# Reading a minibinder's interface with a cyanobacterial YlxR protein

The target is a YlxR domain-containing protein from Cyanophyceae. The site spans strands, loops and part of a helix, and mixes arginines and lysines with nonpolar side chains.

Target sequence: MTPPRQRTTQKHKMPPGTRRCLSCRTLAPREQFWRVVRLFPSHQVVLDQGMGRSAYLCPRRECLQQAQQKNRLGKVLKTPIPPEIYATLWARITIPDPVPDTHLPNAQSDPQYRESGGHG

The starting 70-residue minibinder: EEEEYEFDEDDERLIRYILDRIKIYLKNGELEKAEEFINEAADFLKDFLFDKKLSKEEVIRKAIEYVRNN

Modelled complex:
């Protein structure tokens, strides 16, 4: 069944587990997309999980840029999108920015990061 | 530009949850709670069940009528 394009008055169902990118309109399994959620009932906007109105976006520069420039997230979710949502998504694309603060899980057994104060 | 929103199974779950809560409030005679809850869900109800053009007050009336007829 091809994805139908309804004119105005009808809503269409998405096949189970399938979502559509807000920007490029690509259909793919929901796991392939970032999920942006307006939580119900608070209307807080979060990423990844939560119950509420949702929008999906390819994790690609072009799709994020288009959605931001056209305010497609805000229009679909019917709420203003906090700038930190976009900042977080852009950081996911460019990756080199996050500096690993937690060096090693084993660092706990090393005296180095015990606040240099050491003992009591 | 087309329809900005397509139904998925998460939307169906949310709509069912909203309608069930409204029905419970109405059965319990809690009309004010039902109206407040509908107001919280108004834009969602307009997109999925009703017309986007409805005012919040119209959505409240239509949602109560819808649940009472089902």
């Amino acid at each position: 069944m091809t994805p139908p394009r309804q004119r105005t008055t009808q809503k269409h169902k998405m096949p189970p587990g399938t979502r559509r990118c807000l920007s490029c309109r690509t259909l793919a399994p929901r796991e392939q997309f970032w999920r942006v959620v307006r939580l119900f009932p608070s209307h807080q906007v979060v990423l990844d999980q939560g119950m509420g109105r949702s929008a999906y976006l390819c994790p690609r520069r072009e799709c994020l840029q288009q959605a931001q420039q056209k305010n497609r997230l805000g229009k679909v979710l019917k709420t203003p999108i906090p700038p930190e949502i976009y900042a977080t998504l852009w950081a996911r694309i460019t990756i080199p920015d996050p500096v690993p603060d937690t060096h090693l899980p084993n660092a706990q057994s090393d005296p180095q990061y015990r606040e240099s104060g050491g003992h009591g | 530009e087309e329809e900005e929103y397509e139904f998925d199974e998460d939307d169906e779950r949310l709509i069912r949850y909203i309608l069930d809560r409204i029905k419970i409030y109405l059965k319990n005679g809690e009309l004010e709670k039902a109206e407040e809850f509908i107001n919280e869900a108004a834009d969602f109800l307009k997109d999925f069940l009703f017309d986007k053009k409805l005012s919040k007050e119209e959505v409240i009336r239509k949602a109560i009528e819808y649940v009472r007829n089902n």

All structures and binding outcomes here were computed, and none was measured.

## The binder's strand and second helix

Round 1 combined Glu1Pro and Phe7Tyr. Glu1 had no lasting target contact, while Phe7 lay against target Lys11 and Lys13 and paired its backbone with His12 and Met14. In this model, the changes appeared to improve binding, and both were kept. Tyr7 added packing against His12, and binder Tyr5 gained hydrogen bonds to target Gln10 and Arg53. Pro1 stayed clear, so Tyr7 seemed the likelier contributor, though neither was tested alone.

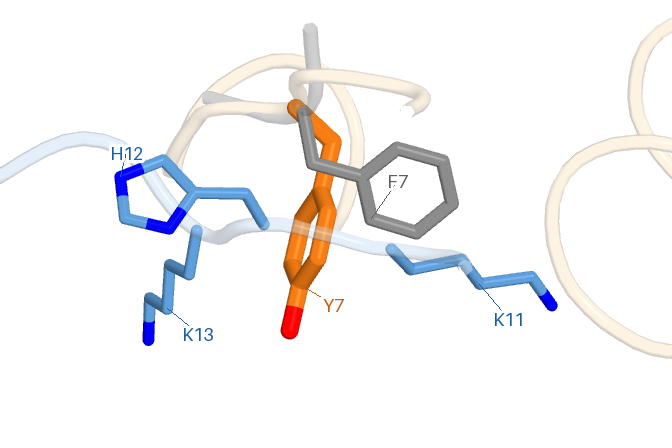
Phe7Tyr beside target Lys11, His12 and Lys13, with the old side chain gray, the new one orange and target residues blue. Throughout, dashed lines are the polar contacts of just the one model drawn; the text goes by what most predictions agree on, which may be fewer bonds.

Round 2 tried Glu3Lys and Glu6Lys. Glu3 grazed target Thr9 and Gln10; Glu6 touched Met14 and formed a salt bridge with Arg20. With these changes, predicted binding went down. Both lysines found contacts around target Lys11 or His12, but the Arg20 bridge vanished and binder Tyr5 lost its backbone pairing. Positive charge probably suited this basic surface poorly.

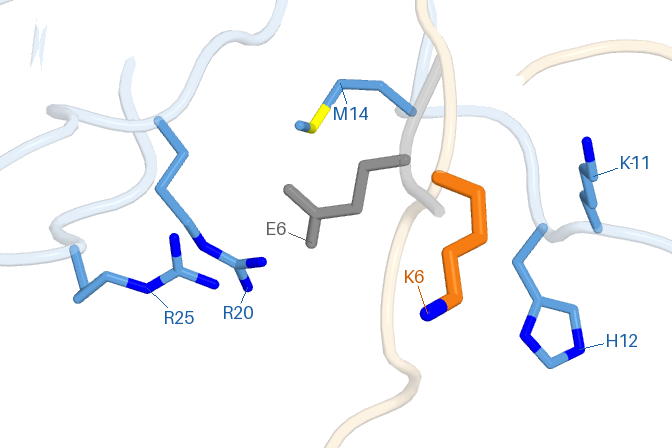
Glu6Lys with target Lys11, His12, Met14, Arg20 and Arg25.

Round 3 made Phe44Ile in the second helix, where Phe44 touched target Phe40, Gly52 and Arg53. Carrying it, the binder was predicted to attach more firmly, and it joined the running best. Ile44 kept Phe40 and Arg53, while binder Tyr5 lost its bonds to Gln10 and Arg53. The smaller side chain may have fitted more easily, but the contacts did not explain the gain.

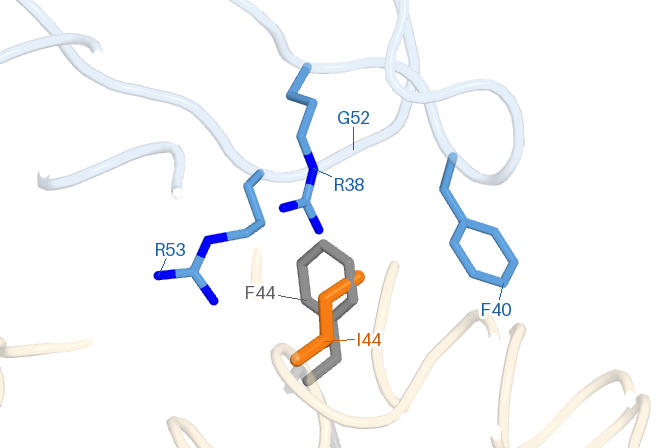
Phe44Ile among target Arg38, Phe40, Gly52 and Arg53.

Round 4 paired Tyr5Met with Glu9Tyr. Tyr5 now only brushed target Lys11, whereas Glu9 touched Pro16, hydrogen-bonded to the Gly17 backbone and bridged to Arg19. My guess from the model was that the pair greatly weakened binding. No reliable bound arrangement emerged. Losing Glu9's charge was a plausible cause, though Met5 could have contributed.

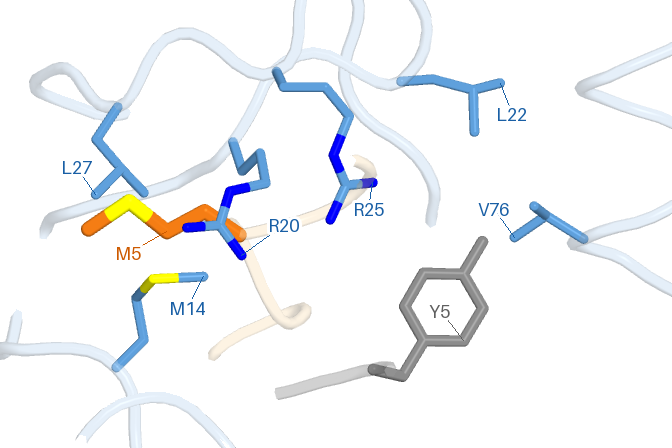
Tyr5Met laid onto the earlier pose, near target Met14, Arg20, Leu22, Arg25, Leu27 and Val76.

Round 5 tried Tyr7Phe and Asp8Gly. Tyr7 lay along target Lys11, His12 and Lys13; Asp8 touched Met14 and formed a salt bridge with Arg19. Predicted binding afterwards was sharply reduced. Phe7 lost the His12 packing, and Gly8 lost the bridge. Since the starting design had accommodated Phe7, I suspected glycine, which removed a charge and could loosen the loop.

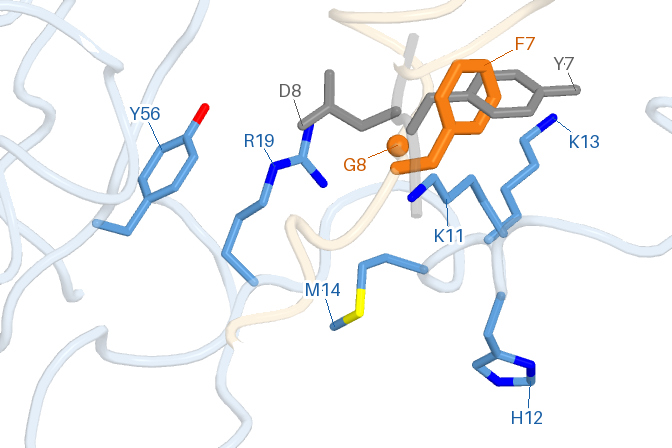
Tyr7Phe and Asp8Gly with target Lys11, His12, Lys13, Met14, Arg19 and Tyr56.

## Around target Phe40 and the basic patches

Round 6 combined Ala41Tyr and Asp47Gln. Ala41 sat against target Phe40, and Asp47 bridged to Arg53 and Lys78. The computed verdict was strongly affinity-reducing. The model could not place the binder with confidence. Tyrosine may have crowded Phe40, and neutral glutamine could not replace the salt bridges.

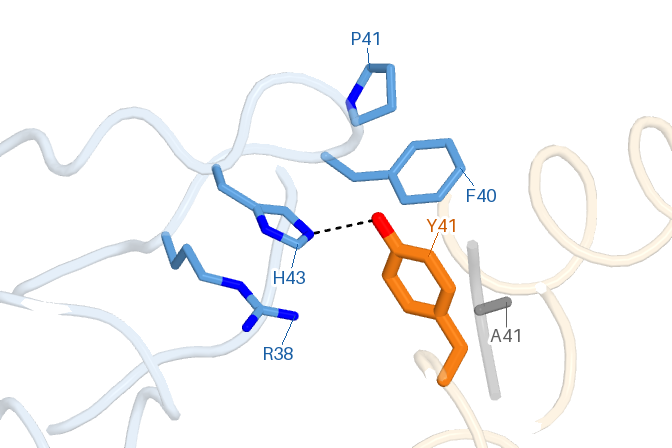
Ala41Tyr near target Arg38, Phe40, Pro41 and His43.

Round 7 made Leu14Tyr and Glu40Asp. Leu14, in the first helix, nestled against target Phe40, Met51 and Gly52; binder Glu40 also touched Phe40. In this model, the pair appeared to leave the binder far worse at binding. Tyr14 reached target Arg53 and Asp40 added Pro41 and His43, but binder Ile44 lost Phe40. The bulkier, more polar tyrosine may have disturbed this nonpolar cluster despite the added contacts.

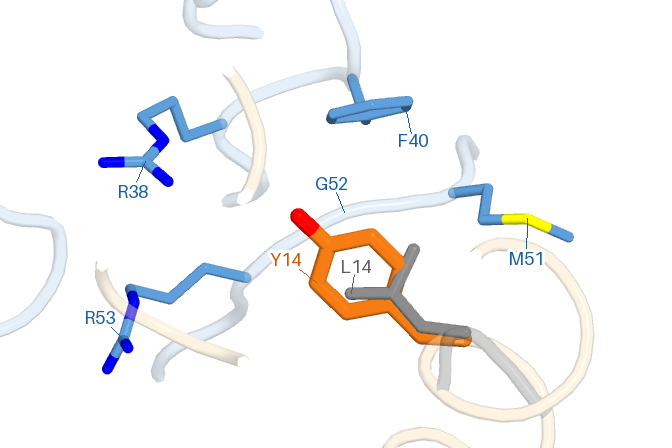
Leu14Tyr among target Arg38, Phe40, Met51, Gly52 and Arg53.

Round 8 tried Glu6Asn and Ala41Leu. Glu6 contacted target Met14 and Arg20, and Ala41 faced Phe40. With both changes, predicted binding dropped steeply. No dependable complex was found. The lost Arg20 salt bridge, extra bulk against Phe40, or both could have been responsible.

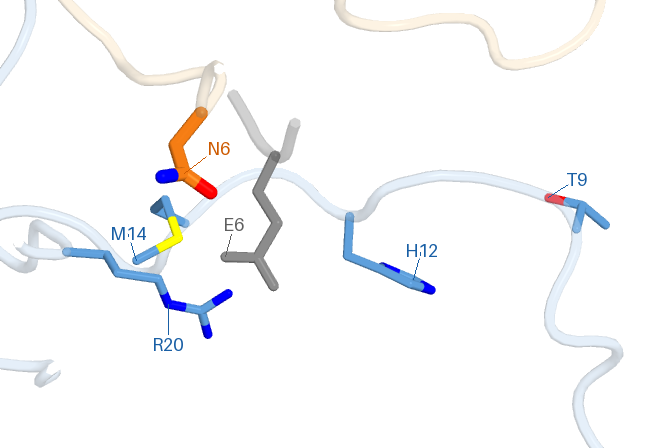
Glu6Asn near target Thr9, His12, Met14 and Arg20.

Round 9 made Asp47Glu alone, lengthening the acid that paired with target Arg53 and Lys78. Carrying it, the binder was expected to attach less firmly. Glu47 kept both bridges, and added packing on Arg53 and a backbone hydrogen bond to Lys11. The contacts gave no clear reason; perhaps the longer, more flexible side chain cost more to hold in place.

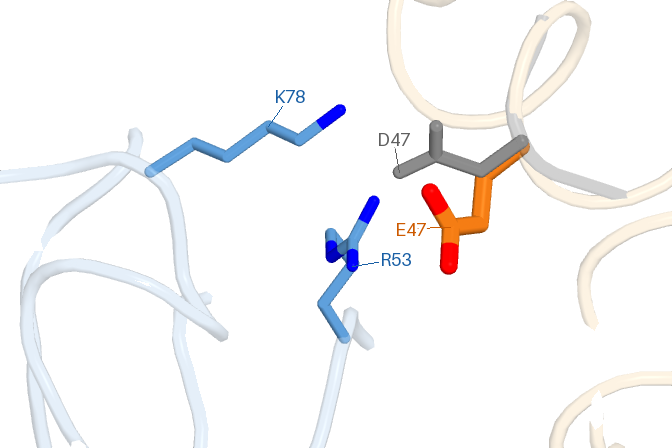
Asp47Glu beside target Arg53 and Lys78.

Round 10 combined Glu6Asn and Asp47Asn, replacing the partner of target Arg20 and the partner of Arg53 and Lys78. My reading of the prediction was that binding weakened severely. The binder's placement became uncertain. Amides can hydrogen-bond but carry no charge, so the lost electrostatic attraction was the likely cause.

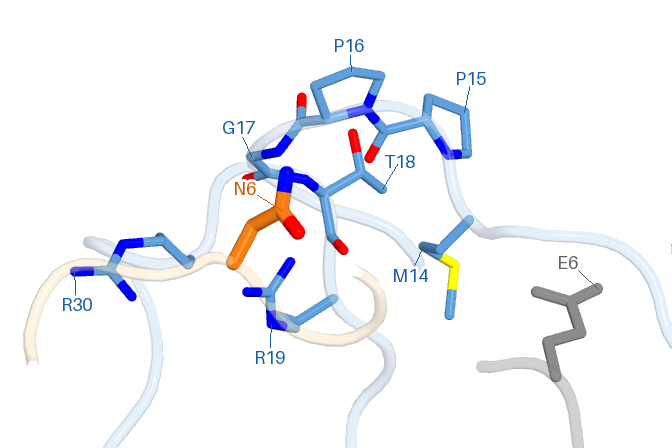
Glu6Asn laid onto the earlier pose, with target Met14, Pro15, Pro16, Gly17, Thr18, Arg19 and Arg30.

Round 11 tested Asp43Ser. Binder Asp43 bridged to target Arg38 and Arg53 and leaned on Lys78. Modelled binding after the change was reduced. Ser43 merely skimmed Lys78, and both bridges disappeared. This single change gave fairly direct support for an acid here.

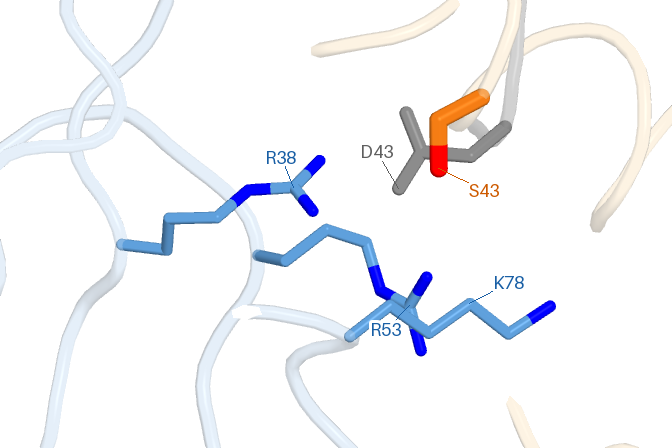
Asp43Ser facing target Arg38, Arg53 and Lys78.

Round 12 paired Tyr17Trp with Asp43Arg. Tyr17 rested on target Phe40 and Met51, while Asp43 held Arg38 and Arg53. The predicted effect was heavily affinity-reducing. No convincing pose remained. Arg43 probably repelled the arginines that aspartate had attracted, which left tryptophan's own effect unknown.

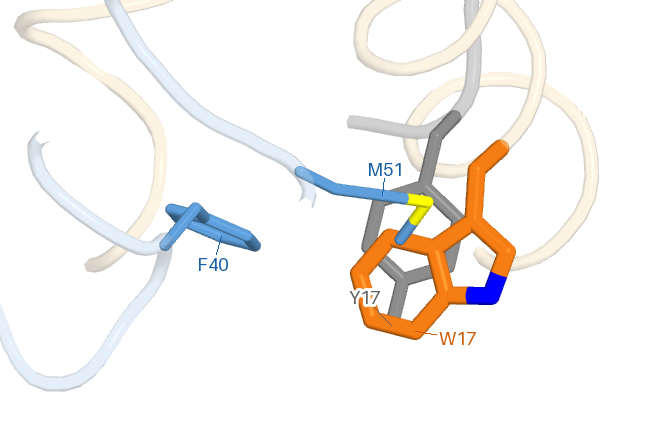
Tyr17Trp next to target Phe40 and Met51.

Round 13 made Phe37Met and Glu40Asn, at two binder positions touching target Phe40. In this model, the pair appeared to make the binder better at binding, and both entered the running best. Met37 stayed on Phe40, and Asn40 met Pro41 and made a backbone hydrogen bond to His43, while binder Ile44 drew away from Phe40 and Arg53. Flexible methionine may have eased the packing. Asp40 had made similar contacts in round 7, so that hydrogen bond did not guarantee a gain.

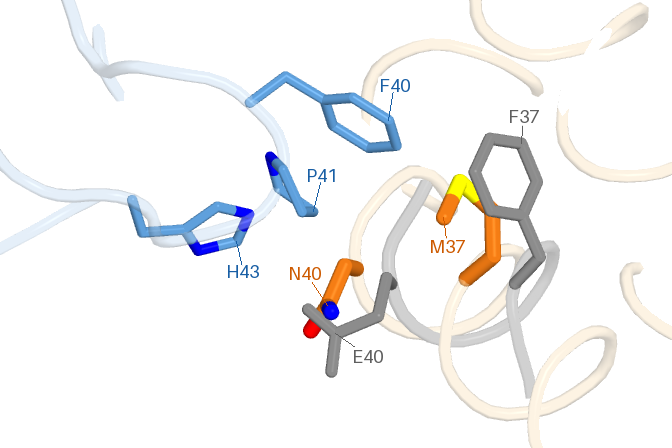
Glu40Asn and Phe37Met around target Phe40, Pro41 and His43.

## Near target Lys11, Arg53 and Arg19

Round 14 tried Glu3Tyr and Ile44Tyr. Glu3 had no persistent contact, and Ile44 only grazed target Arg38 and Arg53. With these changes, computed binding fell. Tyr3 reached His12, and Tyr44 lay against Arg53 and hydrogen-bonded to its backbone. Those contacts did not account for the decline, although, together with round 3, it suggested that position 44 disfavored an aromatic ring.

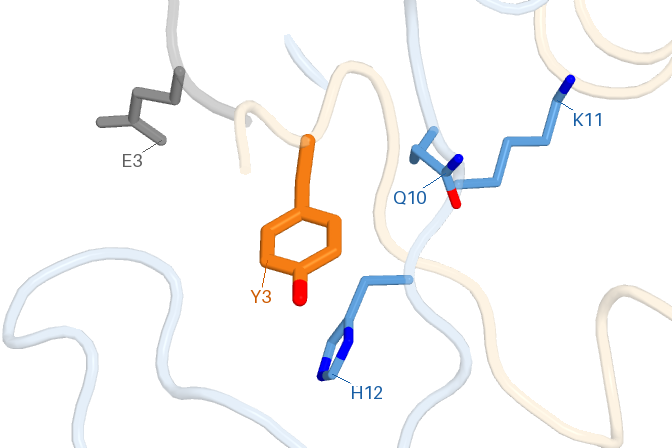
Glu3Tyr near target Gln10, Lys11 and His12, with the old binder laid onto the new pose.

Round 15 combined Asp47Glu and Leu49Met. Asp47 bridged to target Arg53 and Lys78 and now had a backbone hydrogen bond to Lys11; Leu49 had no regular contact. Carrying both, the binder was predicted to attach far less firmly. Glu47 kept the bridges but lost Lys11, Met49 brushed Thr8, and the binder shifted position. This fitted round 9's preference for aspartate, though Met49 may have added to the loss.

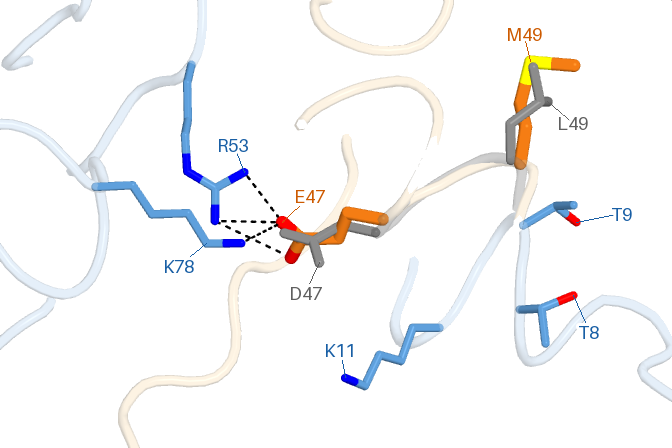
Asp47Glu and Leu49Met with target Thr8, Thr9, Lys11, Arg53 and Lys78.

Round 16 made Phe48Tyr, at a position lightly touching target Lys11. My guess from the model was that binding stayed about the same, and the change was not kept. Tyr48 only skimmed Lys11 and Arg53, so its hydroxyl probably had little to do.

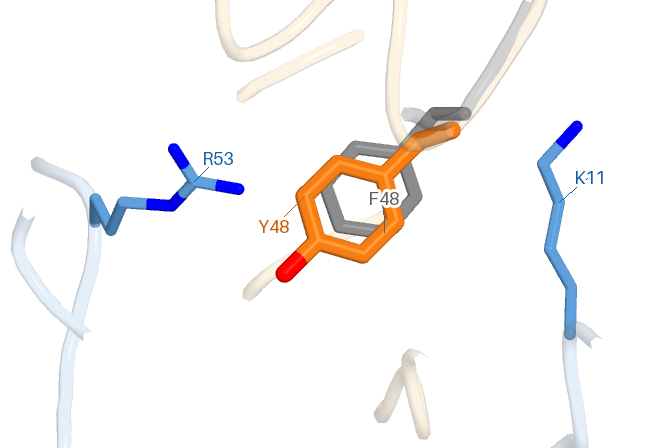
Phe48Tyr near target Lys11 and Arg53.

Round 17 tried Asp8Glu and Asp10Glu. Both aspartates formed salt bridges with target Arg19, and Asp10 also reached Arg30. Predicted binding afterwards was greatly reduced. The model found no trustworthy pose. Charge was conserved, so side-chain reach or the shape of the turn into the first helix probably mattered.

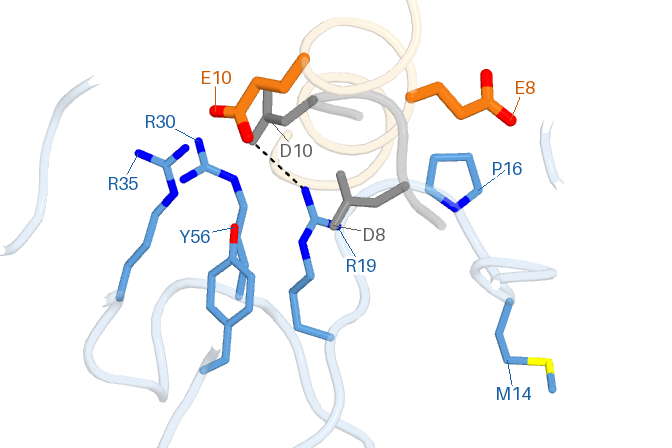
Asp10Glu and Asp8Glu with target Met14, Pro16, Arg19, Arg30, Arg35 and Tyr56.

## What this target wants from a binder

The best design came from round 13 and carried Glu1Pro, Phe7Tyr, Phe37Met, Glu40Asn and Phe44Ile. It was predicted to bind far better than the start, with a confidently modelled interface.

Final sequence: PEEEYEYDEDDERLIRYILDRIKIYLKNGELEKAEEMINNAADILKDFLFDKKLSKEEVIRKAIEYVRNN

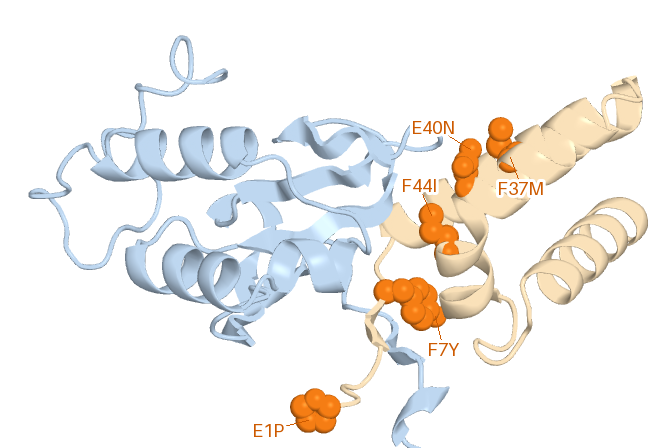
The final complex, with the target pale blue, the binder pale orange and side chains that differ from the start as orange spheres.

The predictions favored a binder strand whose Tyr5 and Tyr7 paired their backbones with target Gln10, His12 and Met14. They also favored acids facing the target's basic residues: Glu6 at Arg20, Asp8 at Arg19, Glu9 and Asp10 at Arg19 and Arg30, Asp43 at Arg38 and Arg53, and Asp47 at Arg53 and Lys78. The evidence was cleanest at positions 43 and 47, which were changed singly.

Around target Phe40, the favored binder had nonpolar packing from Leu14, Tyr17, Ile18, Met37 and a small Ala41, with Asn40 beside target Pro41 and isoleucine rather than an aromatic at position 44.

The predictions argued against neutralizing or reversing those acids, and against lengthening Asp47 or the Asp8 and Asp10 pair. Added bulk at binder positions 14, 17 and 41 also looked risky, although it was only tested alongside other changes.